# Interface mutations in a minibinder against carbon monoxide dehydrogenase

## The starting interface

The starting design is a 92-residue minibinder with three helices and a short strand, modelled against carbon monoxide dehydrogenase from Pseudomonadota. All structures and outcomes here are computed predictions, with no laboratory measurement.

Target sequence, possibly a single domain: MKLTDEVFIAAPREDVYAALNDVEVLKDCIPGCEELVRHSDTELEAKVLLKVGPVKARFSGTVTLIPEEPPRRFTLAGSGSGGTAGFAKGGADVVLQEQDGGTCLTYEAHADIGGKLAQLGSRLVQGTAKKLSARFFKAFAVRVTTCETALVPGQATSANGG

Starting design: NNHSGVPSSIRKAIIKILFNVFNIQIVYFFGAEVEYENGEELTEDEKYVKAIAVLSTNFYKALTGEEESEEEIEEFAEELYNDLMKELKKAQ

A model of the two together, with the target as the first chain:
């Protein structure tokens, strides 16, 4: 299962790369993150608690940051501890290109999954993306249009719900 | 939030990447624990959909800067859960 996206960031490529590889920045960007611990140059362990109304969801897992070609490319890889170990791994391949005084970030998020859950999971992810896009457009329409004139047309409109 | 000190545009891009990566991974994390305060028993399918709804709603809050009220956020999460349960039933 694969998702691709492209985002323009008005910042130098080196700053974007450094932020994406900074544990404290990543921890700030993960909602509900209680722990993000670095075990090595490439290995992080995350514990996350999220709530909506009366529902709590607790997650744990590992994230691997693999520098492929700094400051242009790196890979995020992740796996979780679970009862059916070995059925799922995921990650994102990230590419940063200097463009128009900023950085064009592209990524491909992927997961290796097996069995009937693969088909169901894809439908739920796409249904979630549709719902988020629709609500995001309502909240962001004017500001997203301004940002889109600085990006490759079409990518910012369709991929990020704005 | 603003604990990182990095520009907002970089922070939002990171949140979008993490949302897509985590959303894919939560579908396949069997170790994720979902608690419901009423002690209701949930099927495995209901746990998946609930976990996706909770994750997605919290990332949505992070991307919008929490400009919507708690009531609007809870309503969004309920609508998302119901929509995903409909998709689940179609897959059966």
């Amino acid at each position: 299962m694969k998702l691709t996206d492209e985002v323009f960031i008005a910042a130098p490529r080196e700053d974007v790369y450094a932020a994406l590889n900074d544990v404290e920045v990543l921890k700030d960007c993960i909602p509900g993150c209680e722990e993000l611990v670095r075990h090595s140059d490439t290995e992080l362990e995350a514990k996350v608690l999220l709530k909506v109304g009366p529902v709590k969801a607790r997650f744990s897992g590992t994230v691997t940051l693999i520098p492929e070609e700094p400051p242009r490319r790196f890979t995020l890889a992740g796996s979780g501890s679970g009862g059916t170990a070995g059925f799922a791994k995921g990650g994102a391949d990230v590419v940063l290109q200097e463009q128009d005084g900023g950085t064009c970030l592209t990524y491909e998020a992927h997961a290796d999954i097996g069995g009937k859950l693969a088909q169901l999971g894809s439908r739920l992810v796409q249904g979630t993306a549709k719902k988020l896009s629709a609500r995001f457009f309502k909240a962001f329409a004017v500001r997203v249009t301004t940002c889109e004139t600085a990006l490759v047309p079409g990518q910012a409109t369709s991929a990020n719900g704005g | 939030n603003n604990h990182s000190g990095v520009p907002s545009s970089i922070r939002k891009a990171i949140i979008k990447i993490l949302f897509n990566v985590f959303n894919i991974q939560i579908v396949y994390f069997f170790g994720a624990e979902v608690e419901y305060e009423n002690g209701e028993e949930l099927t495995e399918d209901e746990k998946y959909v609930k976990a996706i709804a909770v994750l997605s709603t919290n990332f949505y809050k992070a991307l919008t800067g929490e400009e919507e009220s708690e009531e609007e956020i809870e309503e969004f999460a309920e609508e998302l859960y119901n929509d995903l349960m409909k998709e689940l039933k179609k897959a059966q």

Binder helix 1 lies along a largely hydrophobic surface that includes target Cys29, Phe59 and Tyr107. The binder strand pairs with the backbone of target Lys56 and Arg58. Helix 2 covers target Leu50, Val52 and Val55, while helix 3 meets target Lys131 and Arg135.

Each trial mutates the current lead, the best binder so far, and mutated positions are always the binder's.

## Helices 1 and 2 and their surroundings

Trial 1 changes phenylalanine 30 to tyrosine, in a loop against target Leu117, and lysine 50 to tryptophan, on helix 2 against target Val55. Relative to the starting design, the pair is predicted to bind far better, and it becomes the current lead. Both contacts persist, and Tyr30 also reaches target Ala85. The broad tryptophan ring may bury the valine better than lysine does, but the two contributions are not separated.

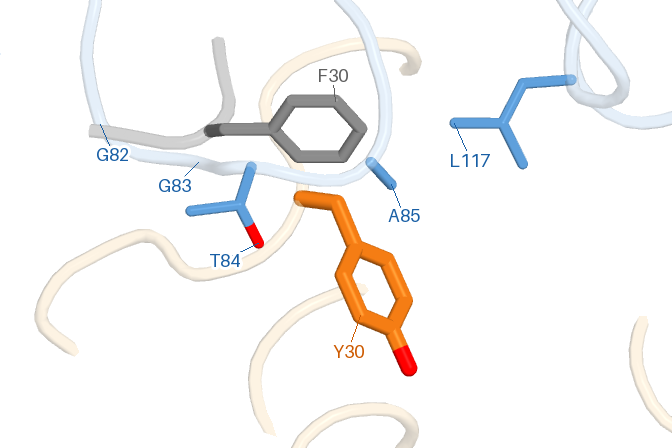
Phenylalanine 30 to tyrosine, with the old side chain gray, the new one orange, and target residues including Ala85 and Leu117 blue. These views use one predicted model apiece and draw its polar contacts as dashes; a bond that most other predictions lack is treated as absent in the text.

Trial 2 changes phenylalanine 19 to isoleucine, where helix 1 rests on target Leu132. Predicted binding goes down, and the mutation is dropped. Ile19 has no stable target contact, suggesting that it is too short to span the gap the ring fills.

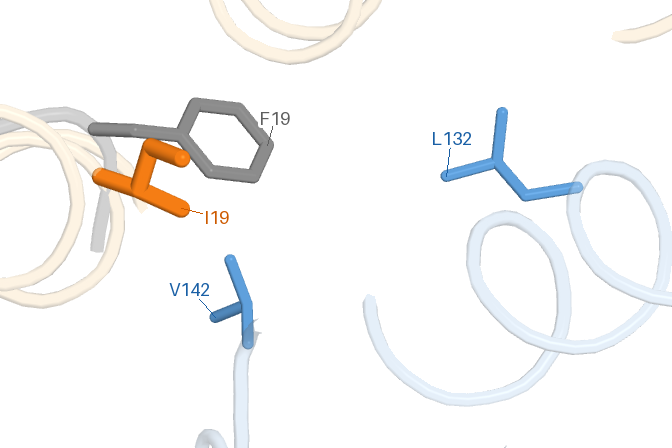
Phenylalanine 19 to isoleucine, with target Leu132 and Val142.

Trial 3 changes serine 9 to isoleucine, at a helix 1 site grazing target Ile9 and Ala10. With this mutation, modelled binding holds steady, and serine is retained. The new side chain settles against target Ile9, but this peripheral contact apparently adds little.

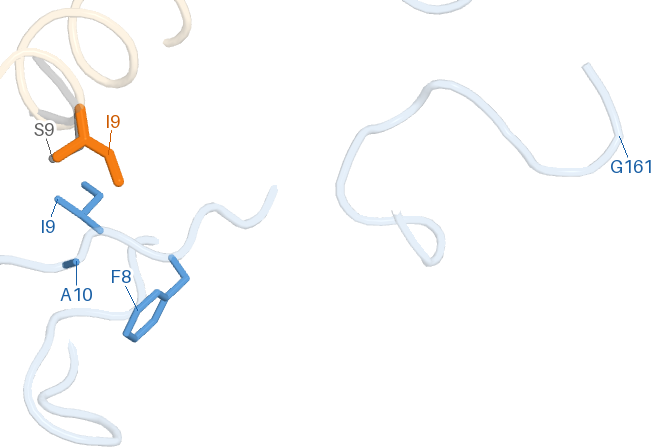
Serine 9 to isoleucine, with target Phe8, Ile9 and Ala10.

Trial 4 combines asparagine 20 to histidine with threonine 57 to valine. On helix 1, Asn20 touches target Leu3 and hydrogen-bonds to target Tyr107; on helix 2, Thr57 meets target Val52. The prediction is an affinity gain, and both mutations enter the current lead. His20 contacts target Gly91 and Ala109 and hydrogen-bonds to the backbone of target His110, while Val57 stays on target Val52. The new hydrogen bond, the nonpolar match between valines, or both could be responsible.

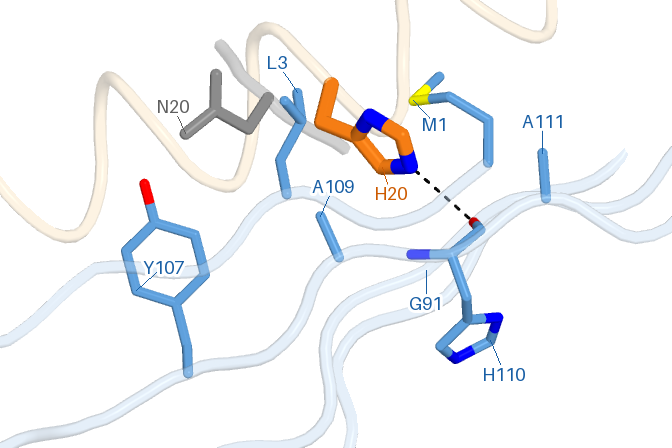
Asparagine 20 to histidine, with target Leu3, Gly91, Tyr107, Ala109 and His110.

Trial 5 pairs asparagine 58 to valine with leucine 88 to tryptophan. On helix 2, Asn58 touches target Pro31 and Leu50 and hydrogen-bonds to the backbone of target Lys51; on helix 3, Leu88 meets target Leu120. The variant is predicted to underperform the current lead and is set aside. Val58 keeps the packing but loses the hydrogen bond, while Trp88 adds target Leu124. The lost bond is a plausible cause, although the bulky tryptophan may contribute.

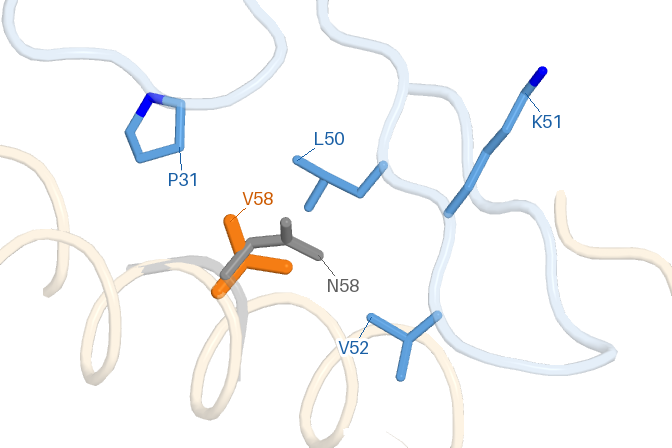
Asparagine 58 to valine, with target Pro31, Leu50, Lys51 and Val52.

Trial 6 changes glutamine 25 to tyrosine on helix 1. The glutamine lies over target Gly61 and Gly78 and hydrogen-bonds to the backbone of target Thr62. Relative to the current lead, the variant is expected to bind worse, so glutamine stays. Tyr25 only brushes target Ser79, probably because a rigid ring cannot approach the sheet as the flexible amide does.

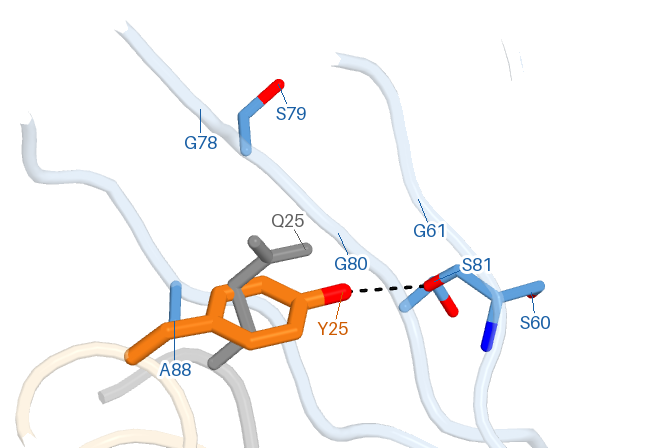
Glutamine 25 to tyrosine, with target Gly61, Gly78 and Ser79.

## Helix 3, the loop after helix 1, and helix 2

Trial 7 changes phenylalanine 76 to leucine and aspartate 83 to glycine, both on helix 3. Phe76 lies against target Lys131, Leu132 and Arg135, and Asp83 forms a salt bridge with that lysine. Computed binding falls, and neither mutation is kept. Both replacements make only marginal contact. Reduced packing, the missing charge pair and glycine's tendency to destabilize helices could each matter.

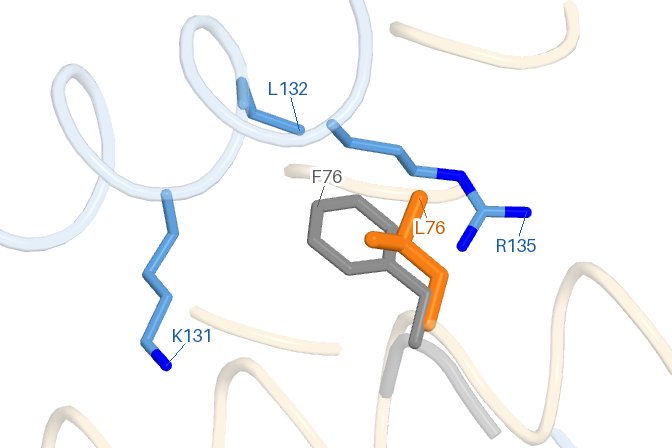
Phenylalanine 76 to leucine, with target Lys131, Leu132 and Arg135.

Trial 8 changes tyrosine 30 to glycine, removing a loop side chain that only skims target Leu117 in the current lead. With this mutation, predicted binding is tighter, and the variant becomes the current lead. Gly30 has no persistent target contact, so contacts do not explain the gain. Glycine may ease the turn out of helix 1.

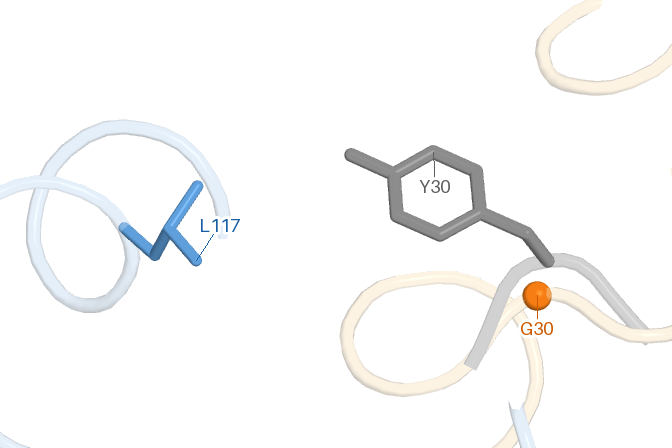
Tyrosine 30 to glycine, with target Leu117.

Trial 9 changes leucine 55 to asparagine, where helix 2 meets target Leu50 and Phe59. The prediction suggests little effect on affinity, and leucine remains. Asn55 retains only the contact with target Leu50, so the contact with target Phe59 appears dispensable at this position.

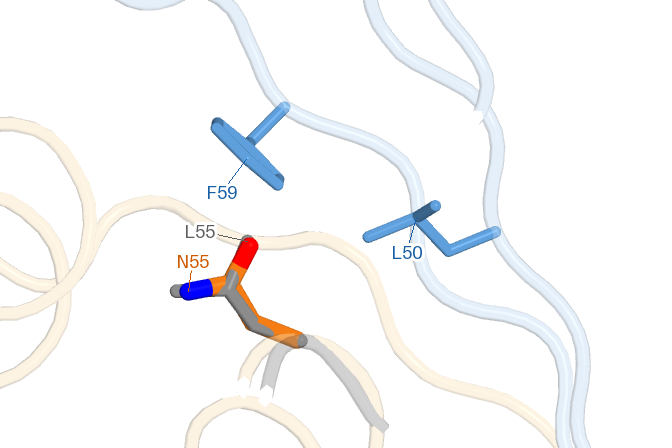
Leucine 55 to asparagine, with target Leu50 and Phe59.

## The end of helix 1 and the paired strand

Trial 10 changes tyrosine 28 to leucine. This helix 1 tyrosine sits among target Ala111, Ile113 and Gly121 and hydrogen-bonds to the backbone of target Ala118 and Ser122. The variant is computed to fall short of the current lead and is dropped. Leu28 touches only target Ile113, which suggests that the site favors a ring tipped with a hydrogen-bonding group.

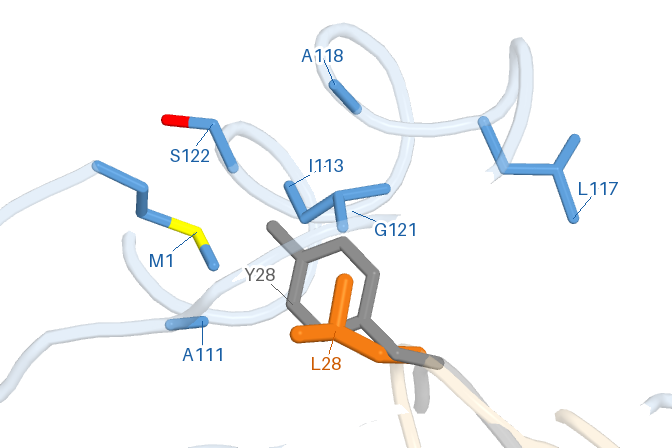
Tyrosine 28 to leucine, with target Ala111, Ile113, Ala118, Gly121 and Ser122.

Trial 11 combines isoleucine 24 to phenylalanine with serine 56 to alanine. On helix 1, Ile24 contacts target Met1, Ala109, His110 and Val125; on helix 2, Ser56 touches target Leu132. The pair is predicted to bind about as well as the current lead, which is unchanged. These contacts persist, and Phe24 adds target Ala111. Keeping position 24 hydrophobic and position 56 small may be sufficient.

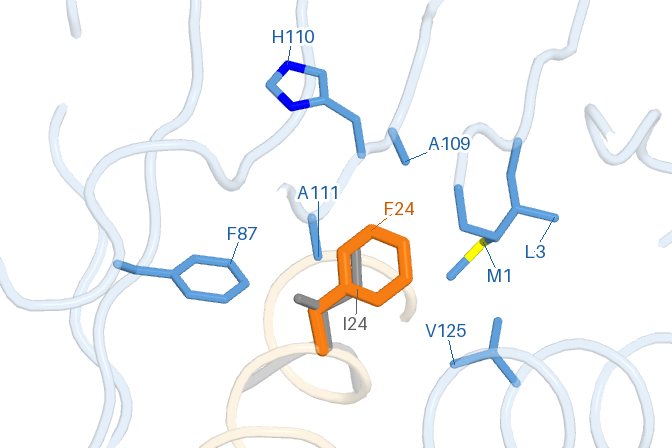
Isoleucine 24 to phenylalanine, with target Met1, Ala109, His110, Ala111 and Val125.

Trial 12 changes glutamate 35 to proline in the strand, where the glutamate holds target Lys56 through backbone hydrogen bonding and a salt bridge. Predicted binding drops sharply, and the mutation is rejected. Pro35 loses both interactions and merely grazes target Pro54 and Val55. Proline has neither a backbone amide hydrogen nor a charge, which likely explains the large loss.

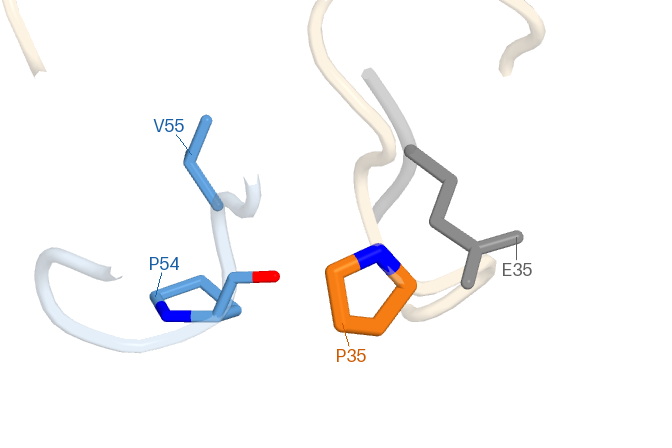
Glutamate 35 to proline, with the old binder overlaid on the new pose beside target Pro54 and Val55.

## Contacts with the target helices

Trial 13 pairs tyrosine 48 to threonine with glutamate 67 to aspartate. On helix 2, Tyr48 rests on target Leu124; in the following loop, Glu67 forms a salt bridge with target Arg143. With these mutations, modelled binding is looser, and neither is adopted. Neither replacement keeps a stable target contact, so shorter reach at either site could account for the loss.

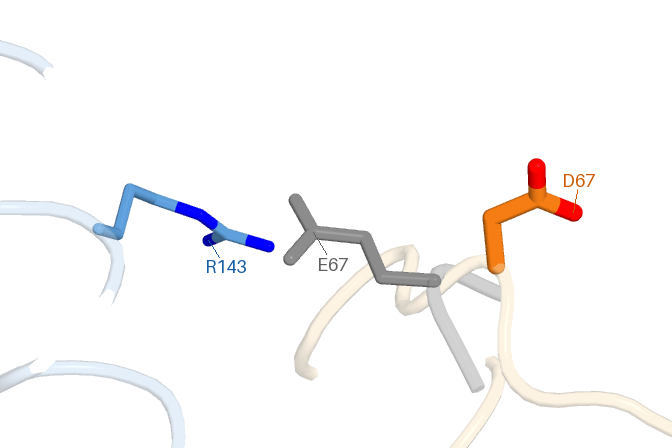
Glutamate 67 to aspartate, with target Arg143.

Trial 14 changes isoleucine 15 to valine, where helix 1 touches target Cys29. Computed affinity is essentially unchanged, and isoleucine stays. Val15 maintains the contact, so the extra carbon of isoleucine seems unnecessary.

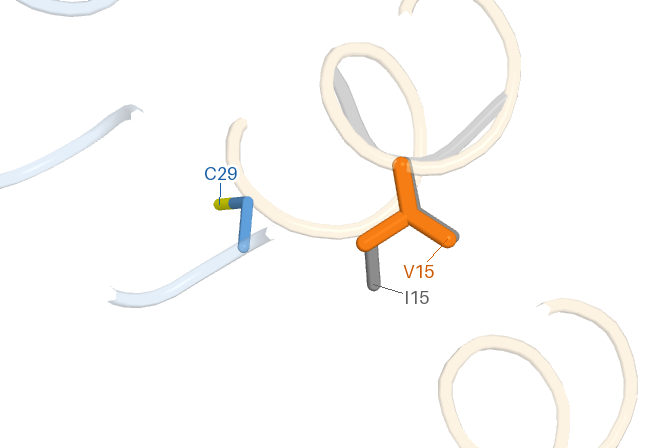
Isoleucine 15 to valine, with target Cys29.

Trial 15 combines tyrosine 28 to asparagine with phenylalanine 76 to glutamate. Tyr28 occupies its hydrogen-bonded site beside target Ile113, and Phe76 lies on target Leu132 and Arg135. The variant is predicted to trail the current lead by a wide margin and is discarded. Asn28 only skims target Gly90, Ala111 and Asp112, while Glu76 finds no stable partner despite the nearby arginine. Losing both aromatic contacts probably explains the size of the decline.

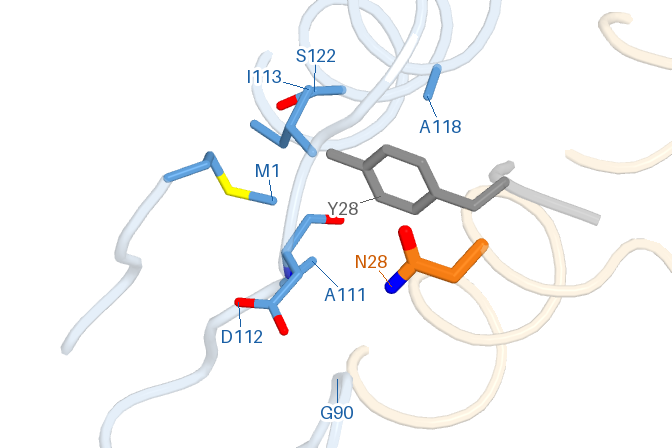
Tyrosine 28 to asparagine, with target Gly90, Ala111, Asp112, Ile113, Ala118 and Ser122.

Trial 16 changes alanine 32 to glutamate and serine 56 to phenylalanine. Loop residue Ala32 lightly contacts target Arg58 and Phe59, and Ser56 meets target Leu132. Relative to the current lead, the pair is expected to bind worse and is not kept. Glu32 rests on target Phe59, and Phe56 spreads across target Thr128, Lys131 and Leu132. Crowding by the ring, or a charge placed against a nonpolar surface, may outweigh the added contact.

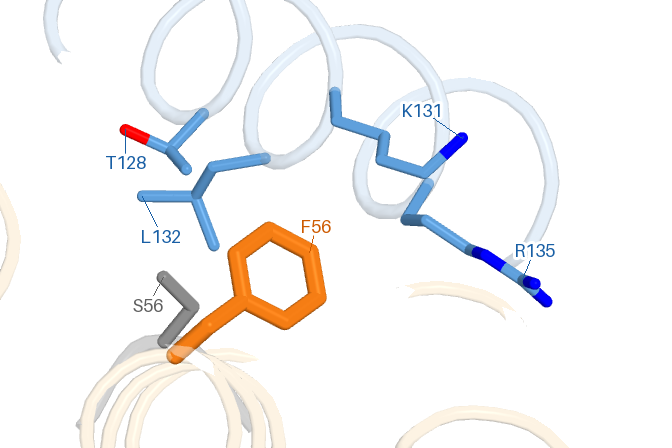
Serine 56 to phenylalanine, with target Thr128, Lys131, Leu132 and Arg135.

## The whole interface

The best design is the variant from trial 8, which has a confidently modelled interface and is predicted to bind far better than the start. It carries asparagine 20 to histidine, phenylalanine 30 to glycine, lysine 50 to tryptophan and threonine 57 to valine.

Final design: NNHSGVPSSIRKAIIKILFHVFNIQIVYFGGAEVEYENGEELTEDEKYVWAIAVLSVNFYKALTGEEESEEEIEEFAEELYNDLMKELKKAQ

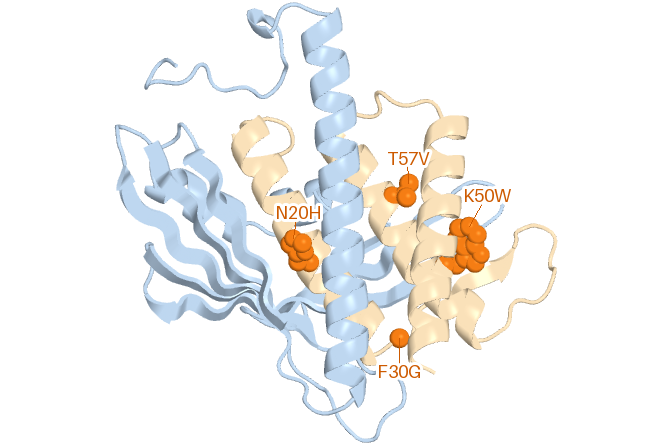
The final complex, with the target pale blue, the binder pale orange, and side chains that differ from the start as orange spheres.

The predictions favor a binder with aromatic side chains at Phe19, Tyr28 and probably Phe76, facing the target surfaces around Leu132 and Ile113. They also favor hydrogen bonds to the target backbone from binder Gln25, Tyr28, the strand at Glu35 and possibly Asn58. Acidic residues that reach target Lys56, Lys131 and Arg143 appear useful, although no trial isolates a salt bridge. Binder position 30 does better with glycine than tyrosine, while His20, Trp50 and Val57 are supported only as members of paired mutations.

Binder positions 9, 15, 24 and 55 tolerate the replacements tried. The predictions disfavor proline in the paired strand, shortening of the aromatic anchors and replacement of Gln25 by a bulky ring, and they more tentatively favor small side chains at binder positions 32 and 56.